# Mutating a nanobody against a mycobacterial DUF4189 protein

A tryptophan on a β-strand was the most distinctive residue of the site on this target, a DUF4189 domain-containing protein from Mycobacterium. Around it lay a histidine, a tyrosine and loops rich in glycine and aspartate.

Target sequence: MPLHSAEAHTHKPVAHADQGSIAVVRPVPPSTRYGAIAVADNGAIGKAWRHRSRTDADQAALRQCGSPGCKVVSRFIGCGAVAHDGSVYHGGIGSTRPAAEQNAMTRLGGGWIVTWACN

Starting nanobody: QVQLVESGGGLVQAGGSLRLSCAASGYTSSIKAMGWFRQAPGKEREGVAAMILRNDITLYADSVKGRFTISRDKGKNTVYLQMDSLKPEDTATYYCAAKLDRGFGTAGYHWGQGTQVTVSS

Backbone model:
Amino acid sequence: MPLHSAEAHTHKPVAHADQGSIAVVRPVPPSTRYGAIAVADNGAIGKAWRHRSRTDADQAALRQCGSPGCKVVSRFIGCGAVAHDGSVYHGGIGSTRPAAEQNAMTRLGGGWIVTWACN
Amino acid sequence: QVQLVESGGGLVQAGGSLRLSCAASGYTSSIKAMGWFRQAPGKEREGVAAMILRNDITLYADSVKGRFTISRDKGKNTVYLQMDSLKPEDTATYYCAAKLDRGFGTAGYHWGQGTQVTVSS
């Protein structure tokens, strides 16, 4: 489920076209999208993706998590994942879901994937 | 020392159910979590389900959510895995595992000997 802020994307802010000449198309920088996953020790989970800023992603994930003790454990541009090894949560990131999941697991691949999200 | 004793494996038709159990004995006060991993021939061992003993939080692989349920006896270090709606791809050796209070990831796990689950089509 995508968590979109209401994107007032406007538009294209790039000023264009001079009179009587070939319009100069400026490359629009890629809009980086941000995601975050938050967890608490009581098992609460919040996930956010496709936000326009790191701060918005973190706050959305914390709001969805909704418990005292929620903290963001994965901050991602591609994909994020969270694993639990029986003692603590581990956050991970990667360009794909499998990469994020492997990053979240410890060196020996231990633990269980709790959740994941991608932008 | 911790010892893990598994039971409940067997042969079952697709769509059927099995219940695995795992009892921990020995120095069990150090156990933080108990659960199940599985390994099919030619595949890497994967986590199936676990329970965090201090607060009973349960963890499941995506492939088993909604079909498998981990539970435990209160006051004992015994966990159960109820496996419903079994599919041939669930065929594997299932290992009980106990996470002790040391090591990261699976380095801190104590493992049972494994029990075979075979799901026929």
């Amino acid at each position: 489920m995508p968590l979109h802020s209401a994107e007032a994307h406007t538009h294209k802010p790039v000023a264009h076209a001079d009179q009587g000449s070939i319009a100069v198309v400026r490359p629009v920088p890629p809009s980086t999208r941000y995601g975050a996953i938050a967890v608490a020790d009581n098992g609460a989970i919040g996930k956010a993706w496709r936000h326009r800023s790191r701060t918005d992603a973190d706050q959305a994930a914390l709001r969805q998590c909704g418990s005292p003790g929620c903290k963001v454990v994965s901050r991602f541009i591609g994909c994020g994942a969270v694993a639990h090894d029986g003692s603590v949560y581990h956050g991970g990131i990667g360009s794909t879901r499998p990469a994020a999941e492997q990053n979240a697991m410890t060196r020996l691949g231990g633990g269980w994937i709790v959740t994941w999200a991608c932008n | 020392q911790v010892q893990l004793v598994e039971s409940g494996g067997g042969l079952v038709q697709a769509g059927g159910s099995l219940r695995l159990s795992c009892a921990a004995s020995g120095y069990t006060s150090s156990i933080k979590a108990m659960g199940w991993f599985r390994q099919a021939p030619g595949k890497e061992r994967e986590g199936v389900a676990a329970m965090i003993l201090r607060n009973d939080i349960t963890l499941y692989a995506d492939s088993v959510k909604g079909r498998f349920t981990i539970s435990r006896d209160k006051g004992k270090n015994t966990v159960y895995l109820q496996m419903d709606s079994l599919k041939p791809e669930d065929t594997a050796t299932y290992y009980c595992a106990a996470k002790l209070d040391r090591g990261f990831g699976t380095a801190g796990y104590h493992w049972g000997q494994g029990t075979q689950v075979t799901v026929s089509s």

All structures and outcomes here were computed, and none was confirmed by experiment. Residues are numbered sequentially along each chain, without an antibody numbering scheme. Every mutation was in the binder, and each mutant was compared with the parent, meaning the best design up to that point. The parent changed only where stated.

## G35F

Binder Gly35, in CDR1, only grazed the target's tryptophan, Trp112. Replacing it with phenylalanine was predicted to be deleterious, and the mutant could not be placed reliably on the target. Binder Phe37, Ala50, Leu59 and Tyr109 already surrounded the tryptophan, so another ring probably crowded it.

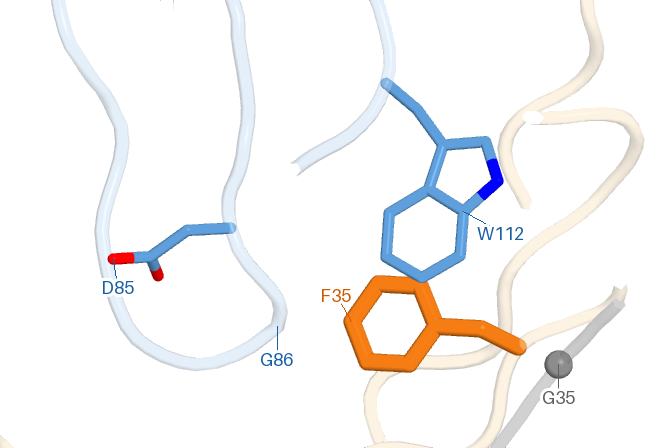
G35F laid onto the parent's pose, with the old side chain gray, the new one orange, and target Asp85, Gly86 and Trp112 blue. Here and below, any dashes link polar atoms that lie close in one sampled model; the text goes by what most predictions agree on, which may be fewer bonds.

## L59E

Binder Leu59, in CDR2, rested against target His84 and Trp112. With glutamate there, predicted affinity was lower and no dependable complex emerged. Burying a carboxylate against these rings would likely cost hydration while giving up hydrophobic contact.

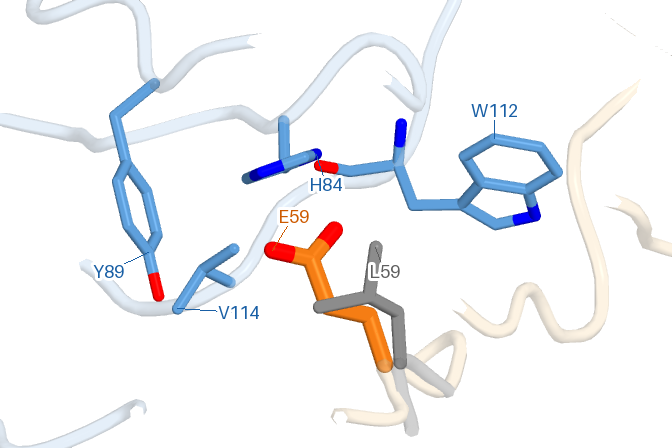
L59E laid onto the parent's pose, near target His84, Tyr89, Trp112 and Val114.

## G35L + I57K + K99N

Binder Gly35 bordered target Trp112, Ile57 in CDR2 lay against target Asn42, and Lys99 in CDR3 brushed the target loop from Asp85 to Ser87. The combination was predicted to be deleterious, and its binding mode was uncertain. Leucine at position 35 may have caused crowding, but the three effects could not be separated.

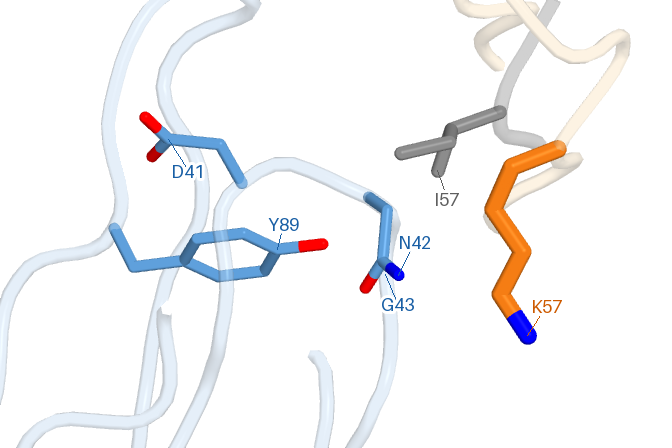
I57K with target Asp41, Asn42, Gly43 and Tyr89.

## L59A

This mutation cut binder Leu59, the neighbor of target His84 and Trp112, back to a methyl side chain. Predicted affinity fell, and the mutant had no well-defined placement. Since alanine adds no charge, the loss of leucine's packing offered a common explanation for this result and that of L59E.

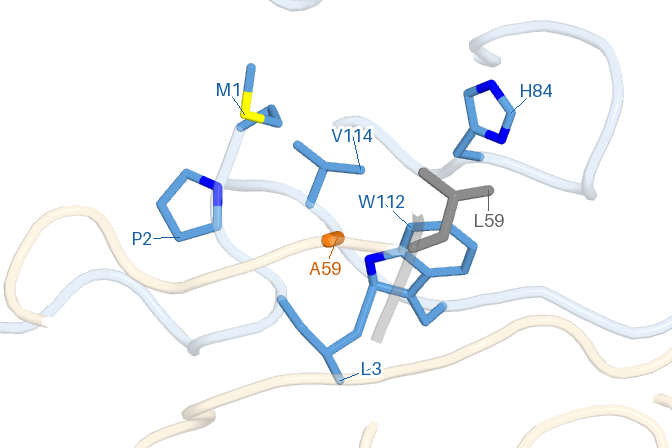
L59A with target His84, Trp112, Val114 and the N-terminal residues Met1 to Leu3.

## G35L + I57Y + G105N

Binder Gly35 and Ile57 adjoined target Trp112 and Asn42, respectively, while the backbone of Gly105 in CDR3 hydrogen-bonded to target Asp85. Enlarging all three was predicted to be deleterious and left the complex unresolved. Added bulk or the loss of glycine's backbone freedom could have been responsible.

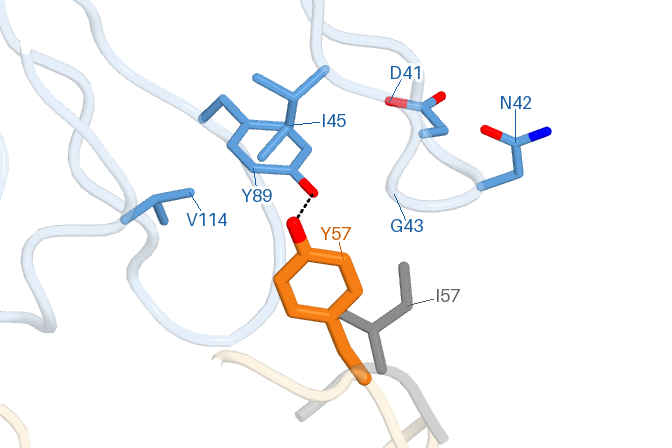
I57Y with target Asp41, Asn42, Gly43, Ile45, Tyr89 and Val114.

## S29D + K32L + I52V

In CDR1, Ser29 made no consistent contact and Lys32 grazed target Gly86; in CDR2, Ile52 lay against target His84 and Gly86. Predicted affinity was much higher, and this mutant became the parent.

Binder Asp29 still had no regular partner, Leu32 lightly touched target Gly86 and Ser87, and Val52 packed against target Gly86. Compact nonpolar side chains may suit a loop whose glycine leaves the backbone exposed. However, these modest contact changes did not explain so large a gain, and no single mutation could be credited.

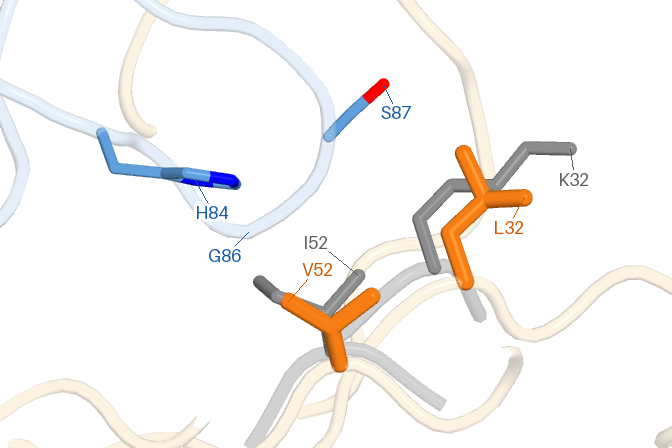
I52V and K32L with target His84, Gly86 and Ser87.

## I57V + Y109L

Binder Ile57 now contacted target Asn42 and Gly43. Binder Tyr109 leaned on target Trp112 and hydrogen-bonded to the backbone of target Asp85. The pair of mutations was predicted to be beneficial and was carried forward.

The nanobody shifted, with its Val57 against target Asn42 and its Leu109 against target Gly110 and Trp112. The tryptophan gained packing from binder Ala33 and a hydrogen bond with the backbone of binder Trp36, while losing contact with binder Leu59. Binder Leu32 replaced Ala33 against target Gly86, and binder Asp62 lost a salt bridge to target Arg97. The smaller side chains may together have let the tryptophan settle more snugly.

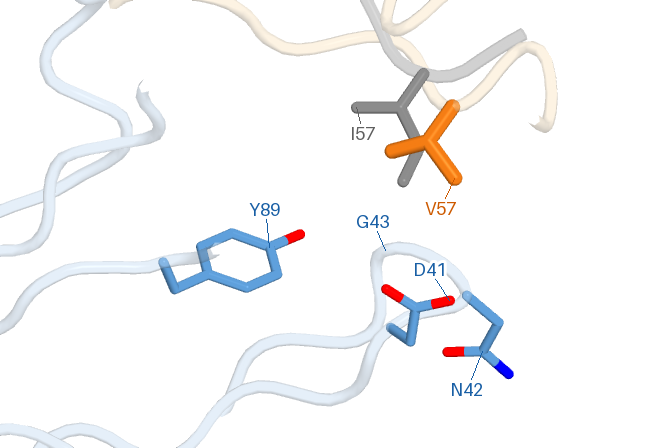
I57V with target Asp41, Asn42, Gly43 and Tyr89.

## L32N + G35F + V57H

Binder Leu32 covered target Gly86, binder Gly35 skirted target Trp112, and binder Val57 met target Asn42. This mutant's predicted affinity was much lower, with no credible binding geometry. G35F had been unfavorable alone in an earlier parent, making it a plausible cause, though the other mutations may have contributed.

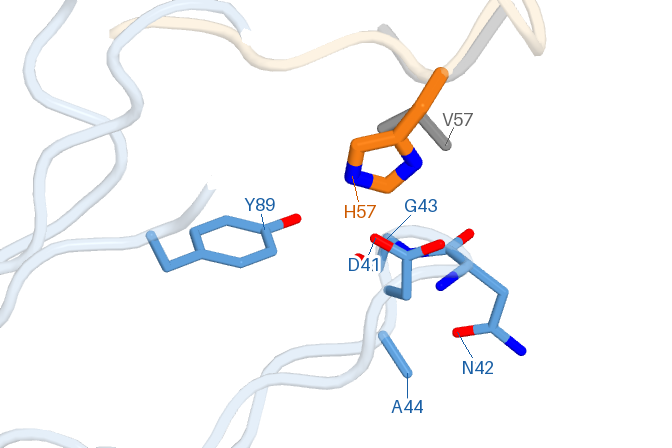
V57H laid onto the parent's pose, near target Asp41 to Ala44 and Tyr89.

## L32D + K99R + L109F

Binder Leu32 sat against target Gly86, and binder Leu109 against target Gly110 and Trp112. Binder Lys99 by now hydrogen-bonded to the target's Asp85 backbone and lay along its Gly109. The mutations were predicted to be strongly deleterious, and no reliable complex was obtained. A carboxylate near an aspartate-bearing loop and a rigid ring beside the tryptophan were both possible liabilities.

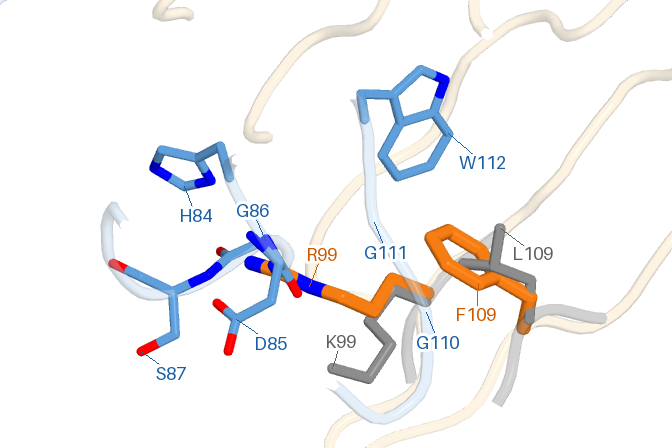
K99R and L109F laid onto the parent's pose, near target His84 to Ser87 and Gly110 to Trp112.

## G35N + V52L

In this parent, binder Gly35 grazed target Trp112 and binder Val52 contacted target His84. Predicted affinity dropped sharply in the mutant, whose orientation was uncertain. Both mutations added volume, so crowding again fitted the result, this time with a polar residue at position 35.

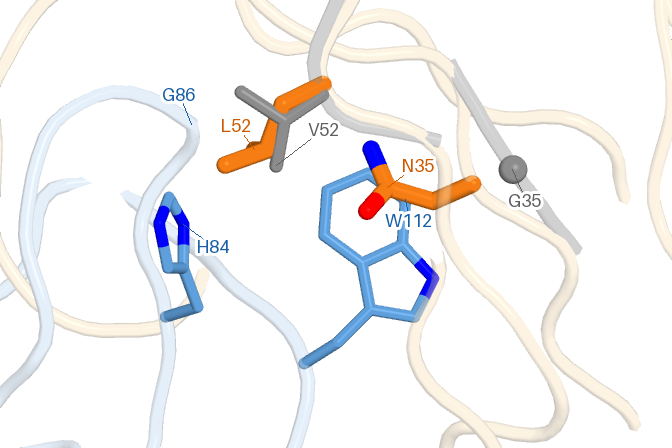
V52L and G35N laid onto the parent's pose, near target His84, Gly86 and Trp112.

## A107S

Binder Ala107, in CDR3, made only glancing contact with target Gly109. Serine was predicted to be neutral and was not retained. It kept the same marginal contact, suggesting that its hydroxyl found little to gain or disturb.

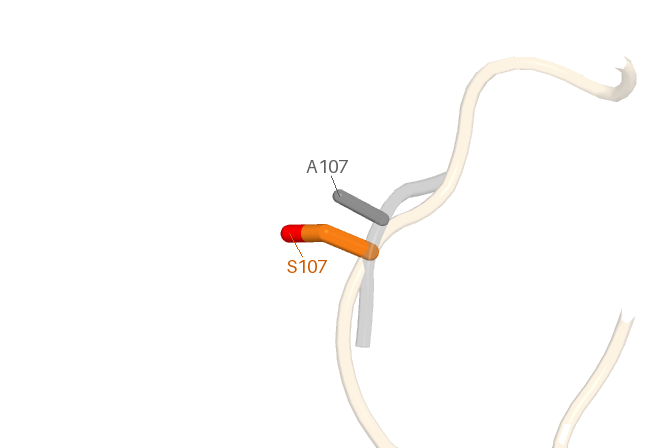
A107S, with no target residue near enough to be drawn.

## T58G

Binder Thr58, in CDR2, had no persistent contact with the target. Glycine was predicted to be beneficial, and this mutant became the parent. Gly58 had no steady partner either, but binder Asp62 gained packing against target Thr115. The effect was probably indirect, with a more flexible backbone letting the nearby framework adjust.

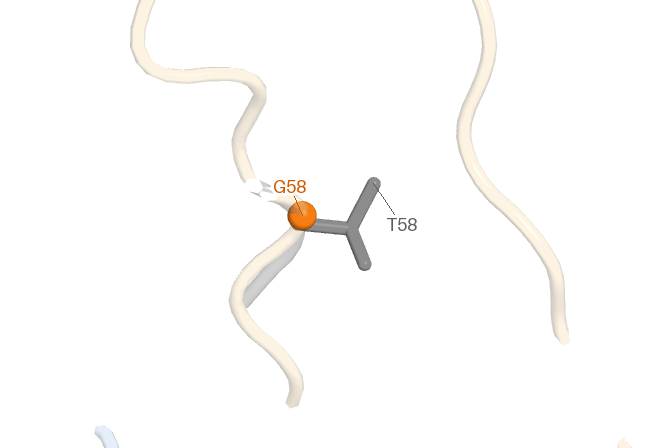
T58G, with no target residue close enough to appear.

## A33W

Binder Ala33, in CDR1, packed directly against target Trp112. A tryptophan in its place was predicted to be strongly deleterious, leaving no trustworthy pose. A space that suited a methyl group probably could not hold an indole.

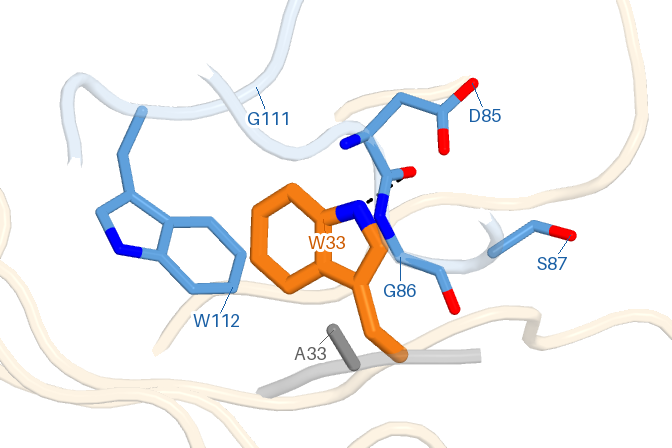
A33W with target Asp85, Gly86, Ser87, Gly111 and Trp112.

## R54K + K99F + G108H

Binder Arg54, in CDR2, formed a salt bridge with target Asp41. In CDR3, Lys99 engaged target Asp85 and Gly109, and Gly108 shared a backbone-to-backbone hydrogen bond with target Gly109. Predicted affinity was far lower, and the mutant could not be positioned with confidence. A phenylalanine side chain cannot donate lysine's hydrogen bond, and histidine may have distorted the loop, but neither mutation was tested alone.

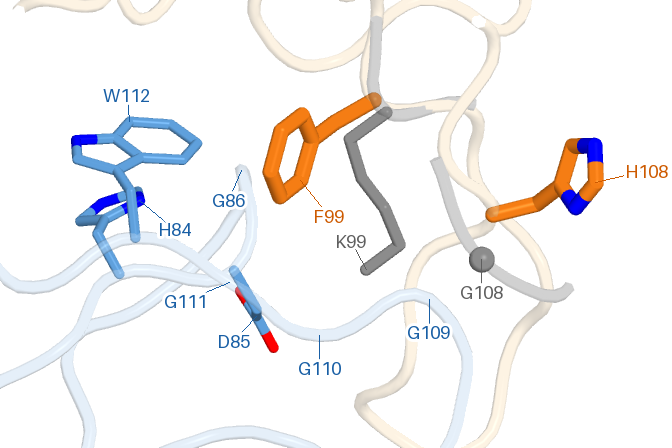
K99F and G108H with target His84 to Gly86 and Gly109 to Trp112.

## K99R

Binder Lys99 hydrogen-bonded to the backbone of target Asp85 and packed along target Gly109. Arginine, which preserves the charge, was predicted to be deleterious. It bonded to the backbones of target Asp85 and Gly110 and packed against Asp85 instead of Gly109. The contacts did not clearly explain the decline, although the broader guanidinium may have fitted less well between the loops. An added hydrogen bond need not improve an interface.

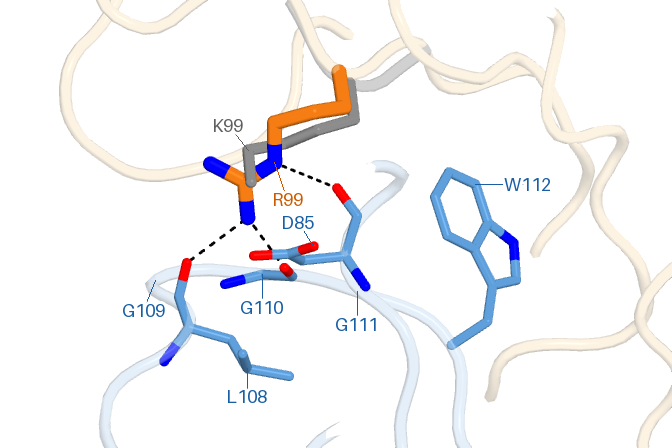
K99R with target Asp85 and Leu108 to Trp112.

## G35F + V57T

Binder Gly35 lay just within reach of target Trp112, and binder Val57 rested on target Asn42. Together, the mutations were predicted to be strongly deleterious.

Binder Phe35 pressed against target Gly111 and Trp112, while binder Thr57 kept the Asn42 contact and hydrogen-bonded to the target's Asp41 backbone. However, the tryptophan lost its contacts with binder Ala33 and the Trp36 backbone and returned to binder Leu59, and binder Ala33 displaced Leu32 at target Gly86. This reversed much of the rearrangement seen with I57V + Y109L, suggesting that the phenyl ring took space the tryptophan needed. The share due to V57T remained unknown.

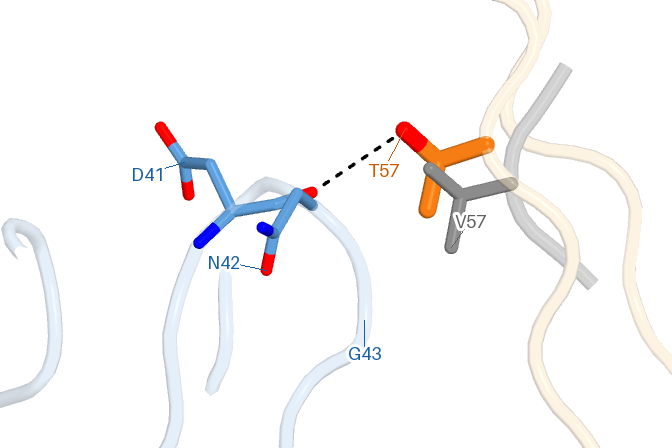
V57T with target Asp41, Asn42 and Gly43.

## V57N + K99N + L109S

Binder Val57 touched target Asn42, binder Lys99 spanned target Asp85 and Gly109, and binder Leu109 covered target Gly110 and Trp112. With short polar residues at all three positions, predicted affinity was much lower and no convincing complex formed. The mutant probably lacked both lysine's reach and the nonpolar surface beside the tryptophan.

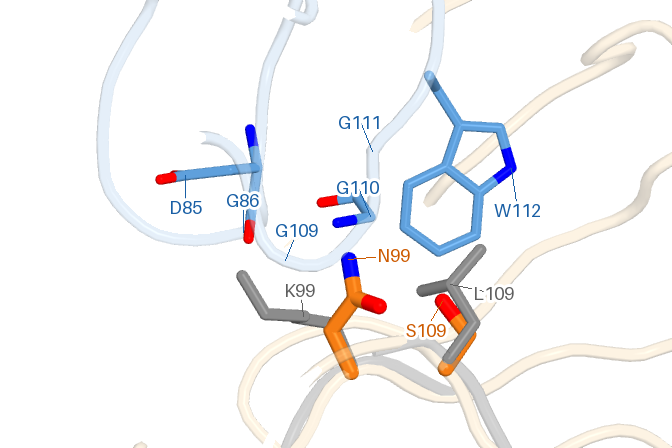
K99N and L109S laid onto the parent's pose, near target Asp85, Gly86 and Gly109 to Trp112.

## N55W

Binder Asn55, in CDR2, hydrogen-bonded to the backbone and side chain of target Asp41. Tryptophan lowered predicted affinity. It found no lasting contact, and the salt bridge from binder Arg54 to target Asp41 disappeared. New packing between binder Ala97 and target Trp112 apparently did not make up for the lost polar network.

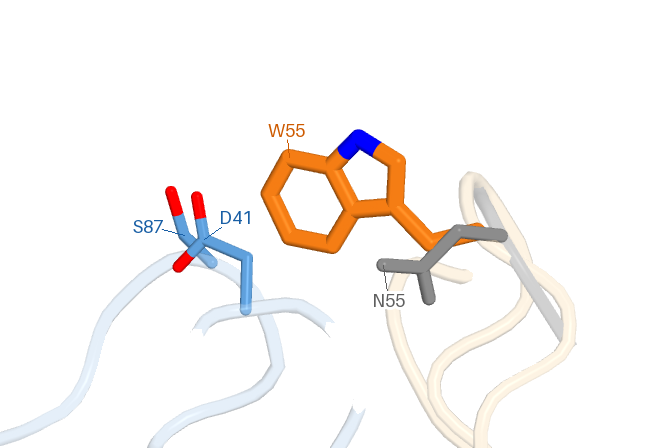
N55W with target Asp41 and Ser87.

## S29D + K32L + I52V + I57V + T58G + Y109L

The best design was the parent established by T58G. It carried these six mutations, its modeled interface was confident, and its predicted affinity was much higher than that of the starting nanobody.

Final sequence: QVQLVESGGGLVQAGGSLRLSCAASGYTDSILAMGWFRQAPGKEREGVAAMVLRNDVGLYADSVKGRFTISRDKGKNTVYLQMDSLKPEDTATYYCAAKLDRGFGTAGLHWGQGTQVTVSS

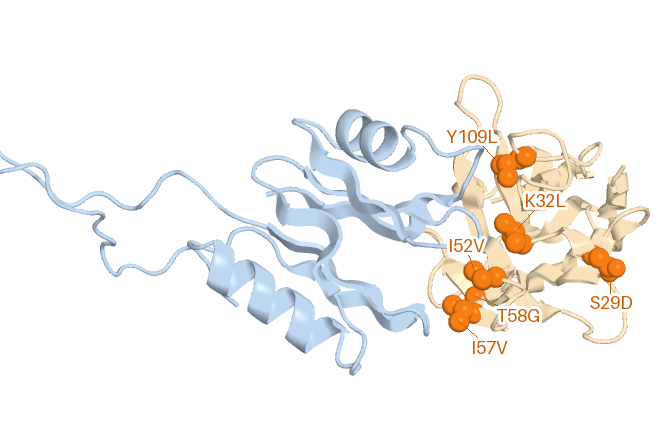
The final complex, with the target pale blue, the binder pale orange, and side chains that differ from the start as orange spheres.

## What the target wants from a binder

The predictions favored a roomy, nonpolar pocket for target Trp112. Binder Ala33, Phe37, Ala50 and Leu109 lined it, Gly35 left space, and the backbones of Trp36 and Ala49 offered hydrogen bonds. Nearby, they favored medium-sized aliphatic binder residues: Leu32 against target Gly86, Val52 against target His84, Val57 against target Asn42, and Leu59 against target His84, Tyr89 and Val114. The choices at positions 32, 52, 57 and 109 were supported only in combination, whereas glycine at 58 helped on its own.

Polar contacts completed the modeled interface. Binder Arg54 and Asn55 held target Asp41, binder Lys99 reached the target's Asp85 backbone, and binder Gly108 paired with the target's Gly109 backbone. Binder Asp62 formed a salt bridge with target Lys47 and hydrogen bonds with target Thr115 and Trp116.

The predictions disfavored every mutant that put a side chain at binder position 35, as well as tryptophan at 33 or 55 and alanine or glutamate at 59. No mutant that replaced binder Lys99 matched its parent, even with arginine. Overall, they favored leaving room for the target's tryptophan while preserving the polar contacts around it.